The starting design was a 66-residue minibinder with two helices, and the modelling could not settle on where it sat on its target, a DUF3168 domain-containing protein from Sphingomonadales. All structures and binding outcomes here were computed, and none was measured.

Target sequence: MKADHDMRAAVLALLRDDAVLGARINRVHDGMPAKATPPMLVVGECGGTDWGCKDRPGREVRITLTVEDDIETVTRIGGILALADEVVQRLSGTVAGWSIASLRLVRSRLLRTNAGRWNGLMDYRIRVLAAE

Starting binder: SSEEDKEDKKALIEMAKEAAEQYKKAAEELAKGNGKNSKEKIELMIALSFMYAMEKRHLEKVLKEM

The two are predicted to dock like this:
Amino acid sequence: MKADHDMRAAVLALLRDDAVLGARINRVHDGMPAKATPPMLVVGECGGTDWGCKDRPGREVRITLTVEDDIETVTRIGGILALADEVVQRLSGTVAGWSIASLRLVRSRLLRTNAGRWNGLMDYRIRVLAAE
Amino acid sequence: SSEEDKEDKKALIEMAKEAAEQYKKAAEELAKGNGKNSKEKIELMIALSFMYAMEKRHLEKVLKEM
């Protein structure tokens, strides 16, 4: 839906435009790439459901971010995850005609992959209403 | 709203509980080890502290909005 796409695009732009995060990662990818050079961040698929009240319809948008890191030490991915979250948290107010009612980190995980690499995951829930 | 506050609180508690279990498991494995993989366990605990800092930031945001 339009709100879902607008929120995903806004998150992607914030992550791509942040210089501090950009210095820590090779690239912010729009969806899972065929090839990537870690450390890198992927803005995953989004989805949404209708949310709001009778007077103001809106959407609850879910967006997943993943970070992959290919060094054996895990401390670097931890810092990258924290920076990415700081950037996403700047999404506030009115964006693309949507008033952001809430933005919450609802799940985070840090996993070791088969190859001994690290993969971090962050799930966000963004609830928006059409701007007045 | 009161329902949104309850949902946000539940989500924060669930994240904190999951992170605490991972931290506890890593610490227990470190305590049982004979030095094998000790560096990896310590590094994992350091990375989990960044995740705790993210969760703390979210809790502070919720508190400020109250």
């Amino acid at each position: 839906m339009k709100a879902d796409h607008d929120m995903r695009a806004a998150v992607l732009a914030l992550l791509r435009d942040d210089a501090v995060l950009g210095a820590r990662i090779n690239r912010v990818h729009d969806g899972m790439p065929a090839k990537a050079t870690p450390p890198m961040l992927v803005v995953g698929e989004c989805g949404g459901t209708d949310w709001g009240c009778k007077d103001r319809p809106g959407r609850e948008v879910r967006i997943t971010l993943t970070v992959e890191d290919d060094i054996e030490t895990v401390t670097r991915i931890g810092g990258i995850l924290a920076l990415a979250d700081e950037v996403v948290q700047r999404l506030s107010g009115t964006v693309a005609g949507w008033s952001i009612a809430s933005l919450r980190l609802v799940r985070s995980r840090l996993l070791r992959t088969n190859a001994g690499r690290w993969n971090g995951l962050m799930d966000y829930r963004i609830r928006v209403l059409a701007a007045e | 709203s009161s329902e949104e506050d309850k949902e946000d609180k539940k989500a924060l508690i669930e994240m904190a509980k999951e992170a605490a279990e991972q931290y506890k498991k890593a610490a227990e494995e470190l305590a049982k080890g004979n030095g094998k993989n000790s560096k990896e366990k310590i590094e994992l605990m350091i990375a989990l502290s960044f995740m705790y800092a993210m969760e703390k930031r979210h809790l502070e945001k919720v508190l400020k909005e109250m």

The first variant changed the binder's E to F at position 4, in the first helix, and E to Q at position 40, in the second. Neither glutamate had a known partner. It ranked worse than the start and was still unplaced, so contacts offered no explanation.

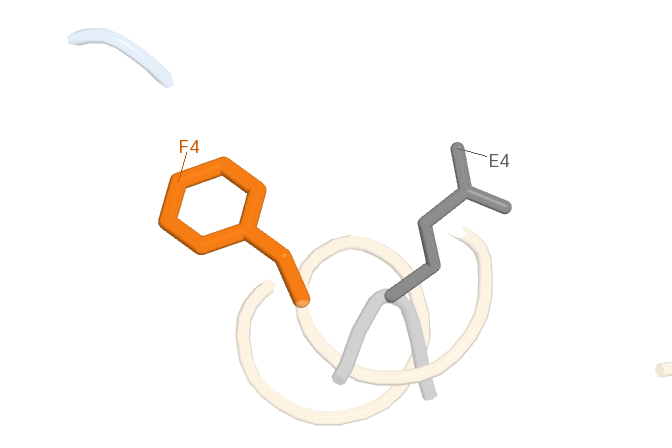
E to F at position 4, with the old binder laid onto the new pose and no target residue near enough to draw; close-ups show old side chains gray, new ones orange and target residues blue. In every panel, a dashed line is a polar contact in that particular model; a bond that most other predictions lack is treated as absent in the text.

Next came M to A at position 51, in the second helix, again with no defined contact to lose. Computed binding went down. Trimming this greasy side chain to a methyl group left the pose uncertain.

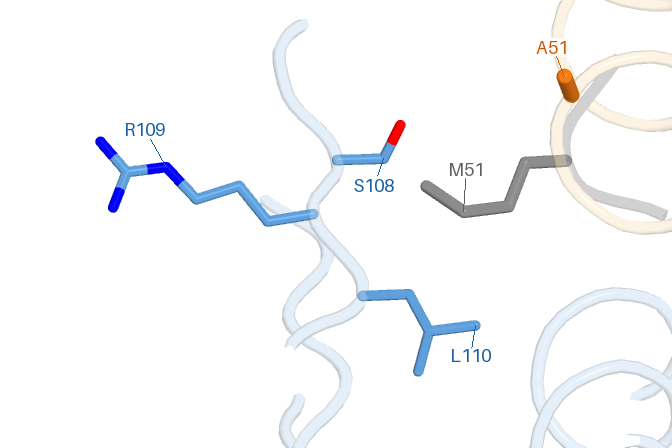
M to A at position 51, with target S108, R109 and L110.

Another variant combined E to M at position 4 with M to P at position 54, both without established partners. The calculation disfavored it, and no reliable pose emerged. Proline disrupts helices, which may have contributed.

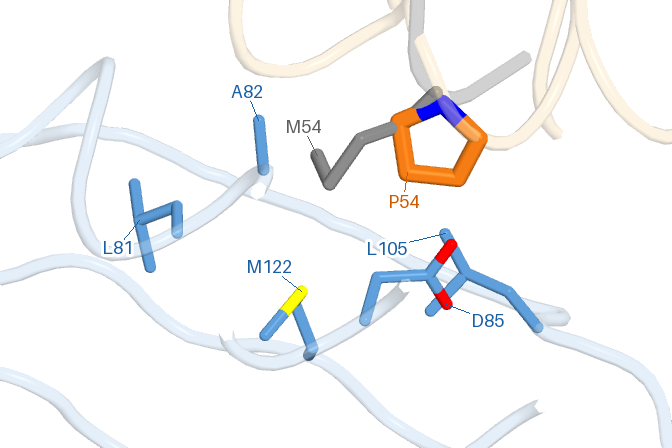
M to P at position 54, with target L81, A82, D85, L105 and M122.

At the end of the second helix, where contacts were equally unknown, came E to Y at position 65. This underperformed in silico, with no dependable placement to show why. The starting design remained the current lead.

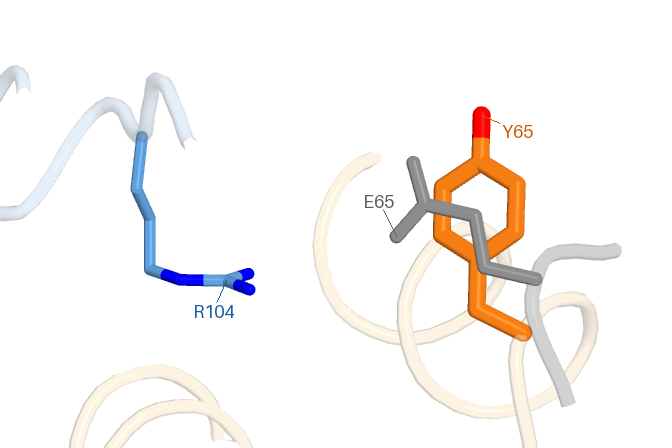
E to Y at position 65, with target R104.

Two unplaced neighbors in the second helix then changed together, F to M at position 50 and M to L at position 51. Predicted affinity was far higher, and this became the current lead, now with a defined pose. Binder M50 rested against G78 in a target helix, while L51 lightly brushed target L81, S108 and L110. Flexible methionine may fit the shallow surface over a glycine better than a rigid ring, and leucine may suit the greasy patch between helix and strand, though neither could be credited alone.

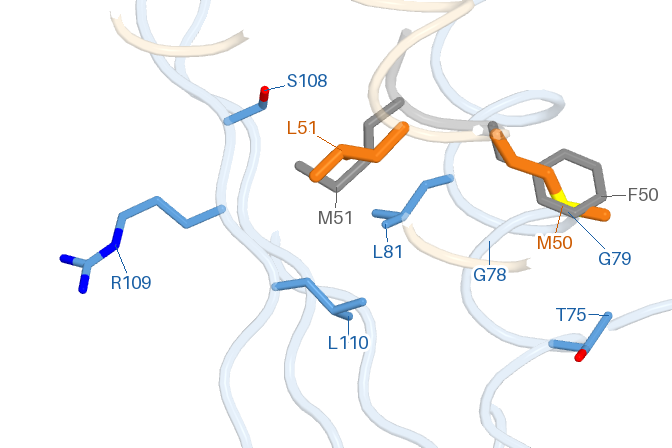
F to M at position 50 and M to L at position 51, with target T75, G78, L81, S108 and L110.

On that lead came H to N at position 58 and V to I at position 62. The histidine had hydrogen-bonded to target D85 and lain against Q89 and L105, and the valine had touched target R104. The variant ranked far worse. N58 bonded to D85 and Q89, I62 still met R104, and some packing was gained elsewhere, but binder E43 lost its hydrogen bond to the backbone of target T75. These mixed changes did not explain so large a drop.

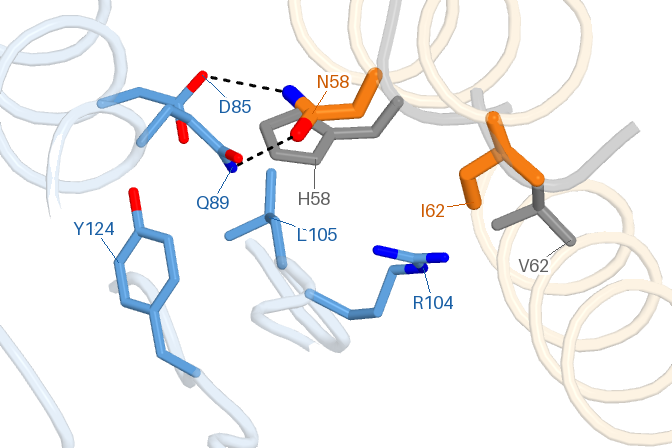
H to N at position 58 and V to I at position 62, with target D85, Q89, R104 and L105.

The next substitution was L to Q at position 51, where leucine grazed target L81, S108 and L110. Computed binding fell sharply and the pose became uncertain. A polar amide probably sits poorly between target leucines, however light the original contact looked.

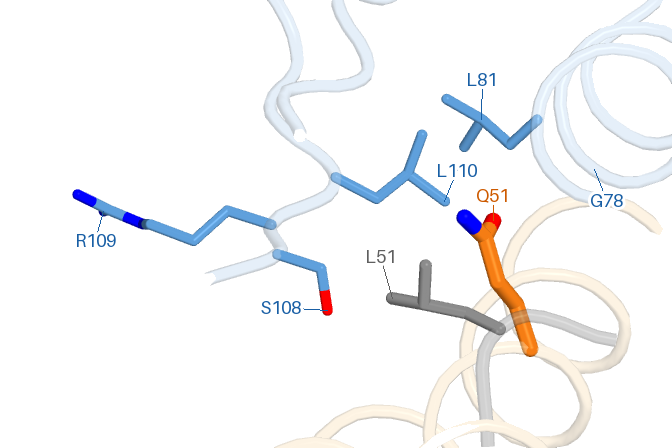
L to Q at position 51, laid onto the earlier pose, with target L81, S108, R109 and L110.

V to Q at position 62 replaced the side chain leaning on target R104. The calculation strongly disfavored it and could no longer place the binder. Since the isoleucine variant had also fared badly, this spot may need something small as well as nonpolar.

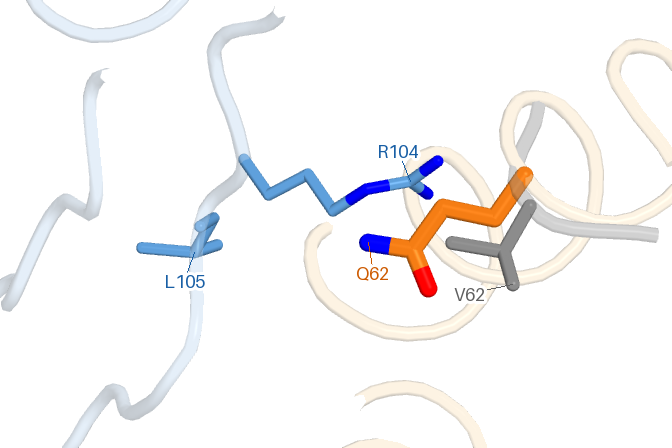
V to Q at position 62, with target R104 and L105.

In the first helix, D to H at position 5 came with Q to F at position 22. The aspartate had formed a salt bridge with target R104, and the glutamine had just reached target L110. Predicted affinity was much lower, with no trustworthy pose. Losing the negative charge facing R104 is a plausible cause, though the new phenylalanine could also have mattered.

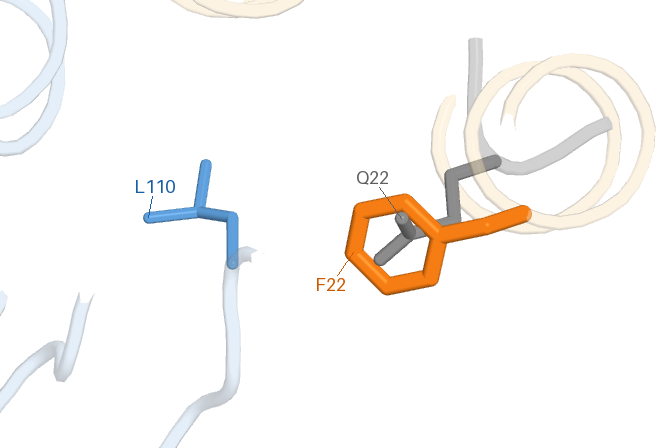
Q to F at position 22, laid onto the earlier pose, with target L110.

Then came M to I at position 54, where methionine lay against target D85 and M122. This outperformed the current lead in silico and replaced it. Isoleucine kept those partners and added L81 and A82, suggesting that its branched shape fitted the target helix more snugly. Binder E4 also engaged target S102, R125 and R127, while E43 lost its bond to target T75 and L44 eased away from target W118.

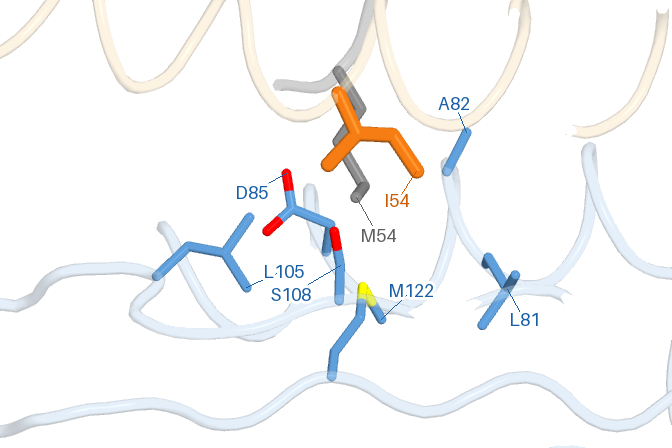
M to I at position 54, with target L81, A82, D85 and M122.

D to Q at position 8 altered a first-helix residue that formed salt bridges with target R104 and R125. The variant ranked much worse. Glutamine still touched R104 and hydrogen-bonded to the backbone of target L105, but the salt bridges were gone, and binder M15, R57 and H58 each lost contact with a partner. A neutral amide was apparently a poor replacement for an acid between arginines.

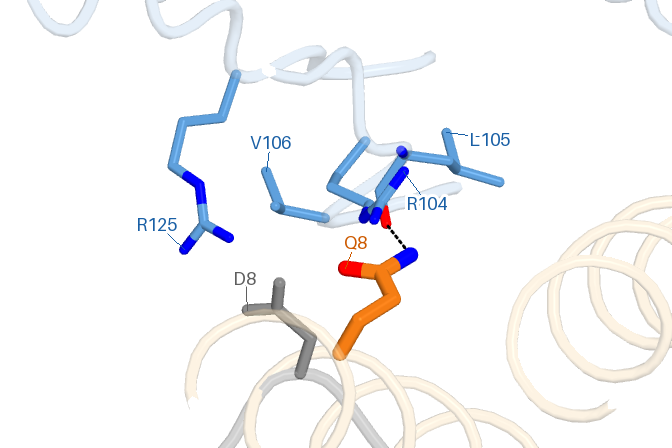
D to Q at position 8, with target R104, L105 and R125.

The following variant paired L to D at position 44 with E to Y at position 65. The leucine had skimmed target W118, and the glutamate had formed a salt bridge with target R104. Computed binding dropped steeply. D44 found a salt bridge with target R112, which binder E40 also engaged, but Y65 held no lasting contact, and binder M15, A47 and R57 lost packing. The new charge pair probably could not repay those losses.

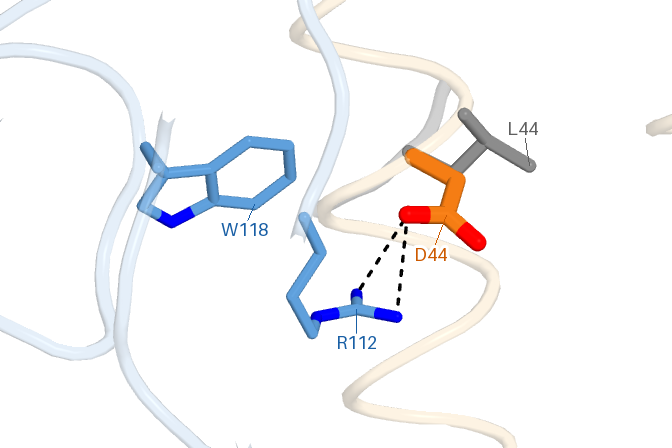
L to D at position 44, with target R112 and W118.

K to R at position 39, which had no regular partner, was tried with E to K at position 55, which hydrogen-bonded to target S108. The pair was heavily disfavored by the calculation. R39 stayed unengaged, and K55 touched S108 without the hydrogen bond. Despite some new contacts elsewhere, binder D5 lost its salt bridge to target R104. Reversing a charge near an arginine-rich strand may have shifted the fit.

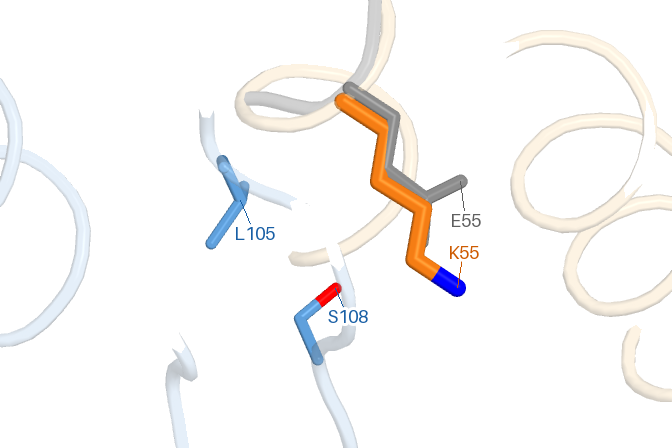
E to K at position 55, with target L105 and S108.

Next were R to A at position 57 and H to N at position 58. The arginine had formed salt bridges with target D85 and E86 and bonded to the backbone of A82. The histidine had hydrogen-bonded to target D85 and Q89 and touched L105. Predicted affinity was higher, making this the current lead. A57 made no persistent contact, while N58 kept the hydrogen bonds and the L105 contact. Smaller side chains may have eased crowding around D85, but the contacts did not establish that. The result also suggested that asparagine alone had not caused the earlier drop alongside I62.

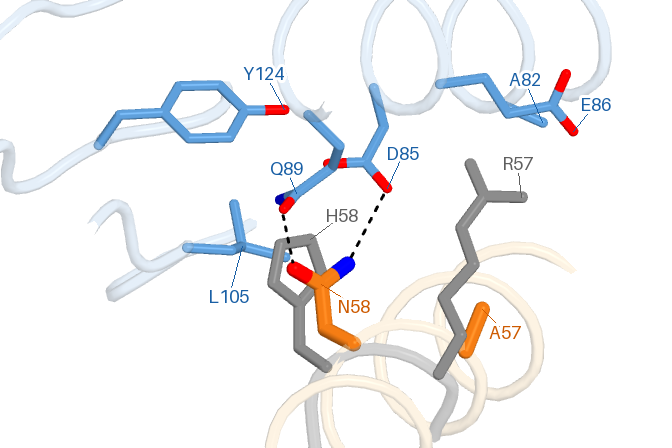
R to A at position 57 and H to N at position 58, with target A82, D85, E86, Q89 and L105.

E to R at position 4 then came with L to H at position 51. The glutamate had bonded to target S102 and paired with R125 and R127, while the leucine now nestled against target S108, R109 and L110. The variant ranked far worse and lost its defined pose. Either charge repulsion at position 4 or a polar ring at position 51 could have been responsible.

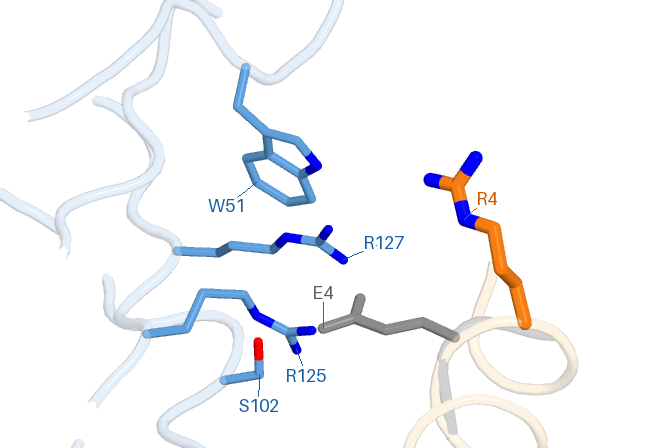
E to R at position 4, laid onto the earlier pose, with target W51, S102, R125 and R127.

L to I at position 51 changed only the branching of the side chain against target S108, R109 and L110. Computed binding went down a long way, and the placement became unreliable. Isoleucine is just as greasy but branches nearer the backbone, so shape seems to matter here.

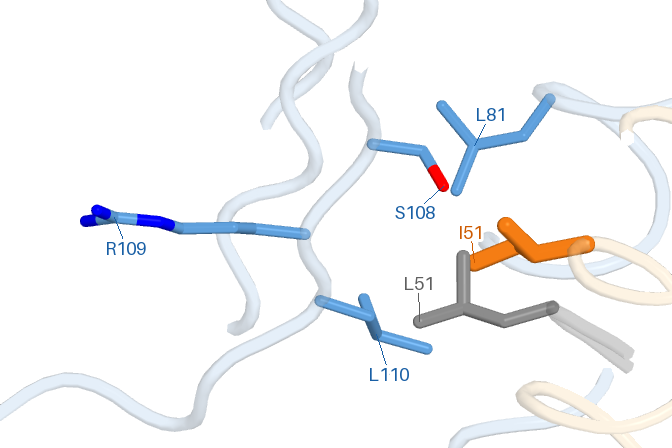
L to I at position 51, with target L81, S108, R109 and L110.

Another variant made E to Y substitutions at positions 4 and 43. E4 had engaged target S102, R125 and R127, while E43 had touched target T73 and W118 and hydrogen-bonded to the backbone of V74. It underperformed badly in silico, with no settled pose. Bulky neutral rings probably could not reproduce the carboxylates' interactions.

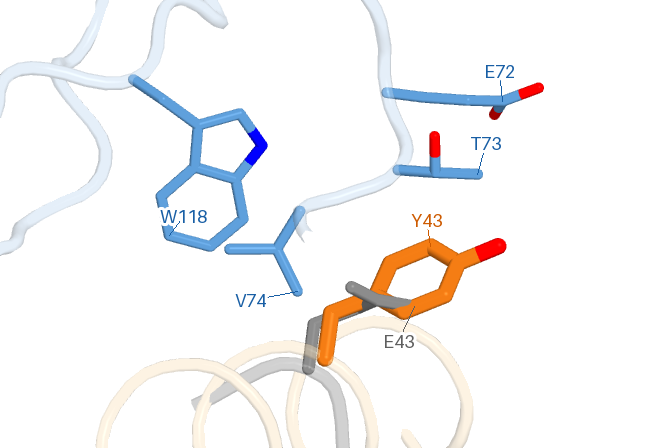
E to Y at position 43, with target E72, T73, V74 and W118.

E to L at position 43, the residue bonded to target V74, was combined with L to K at position 51, beside target S108 through L110. Predicted affinity was far lower, and the binder was again unplaced. A leucine side chain cannot accept a hydrogen bond, and lysine would bring positive charge to a greasy patch near R109, so both may have contributed.

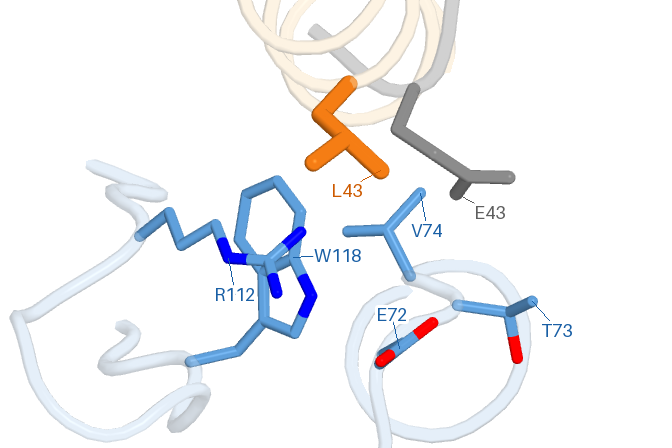
E to L at position 43, laid onto the earlier pose, with target T73, V74 and W118.

K to L at position 41, which had no stable partner, came with L to M at position 51, against target S108 through L110. The calculation strongly disfavored the pair. L41 stayed unengaged, while M51 kept leucine's partners and added target L81. However, binder E4 lost its hold on target S102, R125 and R127, and binder E7, though pairing with R127, came near the like-charged target E60. The longer methionine may have nudged the binder out of register, but its effect was not isolated.

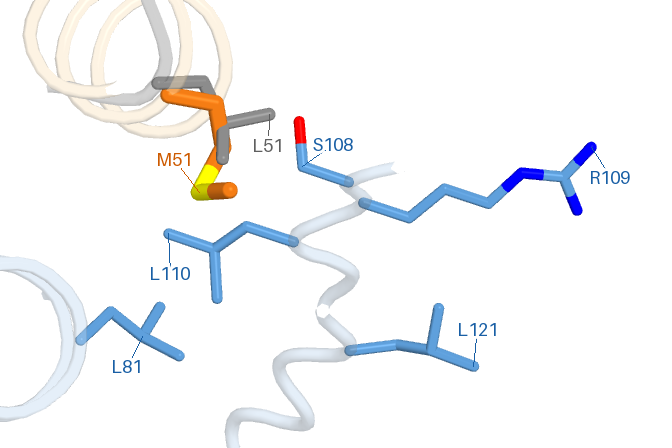
L to M at position 51, with target L81, S108, R109 and L110.

The best design overall carried F to M at position 50, M to L at 51, M to I at 54, R to A at 57 and H to N at 58. It ranked far better than the start and had a confidently predicted interface.

Final binder: SSEEDKEDKKALIEMAKEAAEQYKKAAEELAKGNGKNSKEKIELMIALSMLYAIEKANLEKVLKEM

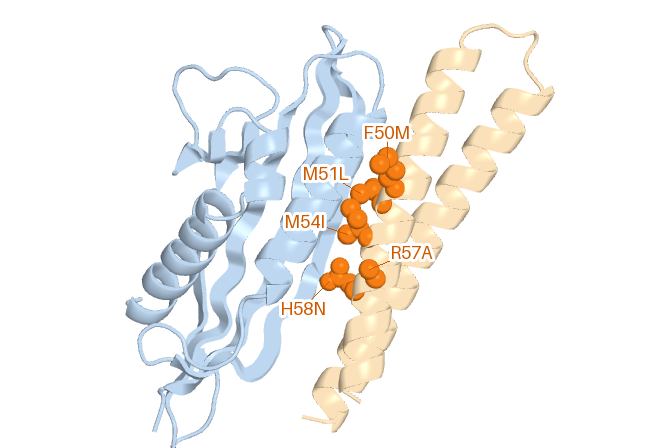
The final complex, with the target pale blue, the binder pale orange and side chains that differ from the start as orange spheres.

Against this target, the predictions favor a closely fitted nonpolar center. That means binder M50 over target T75 and G78, L51 against S108 through L110, and I54 against L81, A82 and D85, supported by binder M15, I46 and A47. Around the center, they favor acids at binder positions 4, 5, 8 and 65, facing target R104, R125 and R127, and a compact valine at 62 against R104. Hydrogen bonds complete the modelled interface, from binder E43 to the target V74 backbone, E55 to S108, and N58 to D85 and Q89. Position 57 needed no salt bridge in the model.

The predictions argue against neutralizing or reversing those acids, enlarging position 62, or putting proline in the helix, although much of that evidence came from paired substitutions. They argue most consistently against replacing leucine at position 51, where even its isomer was strongly disfavored.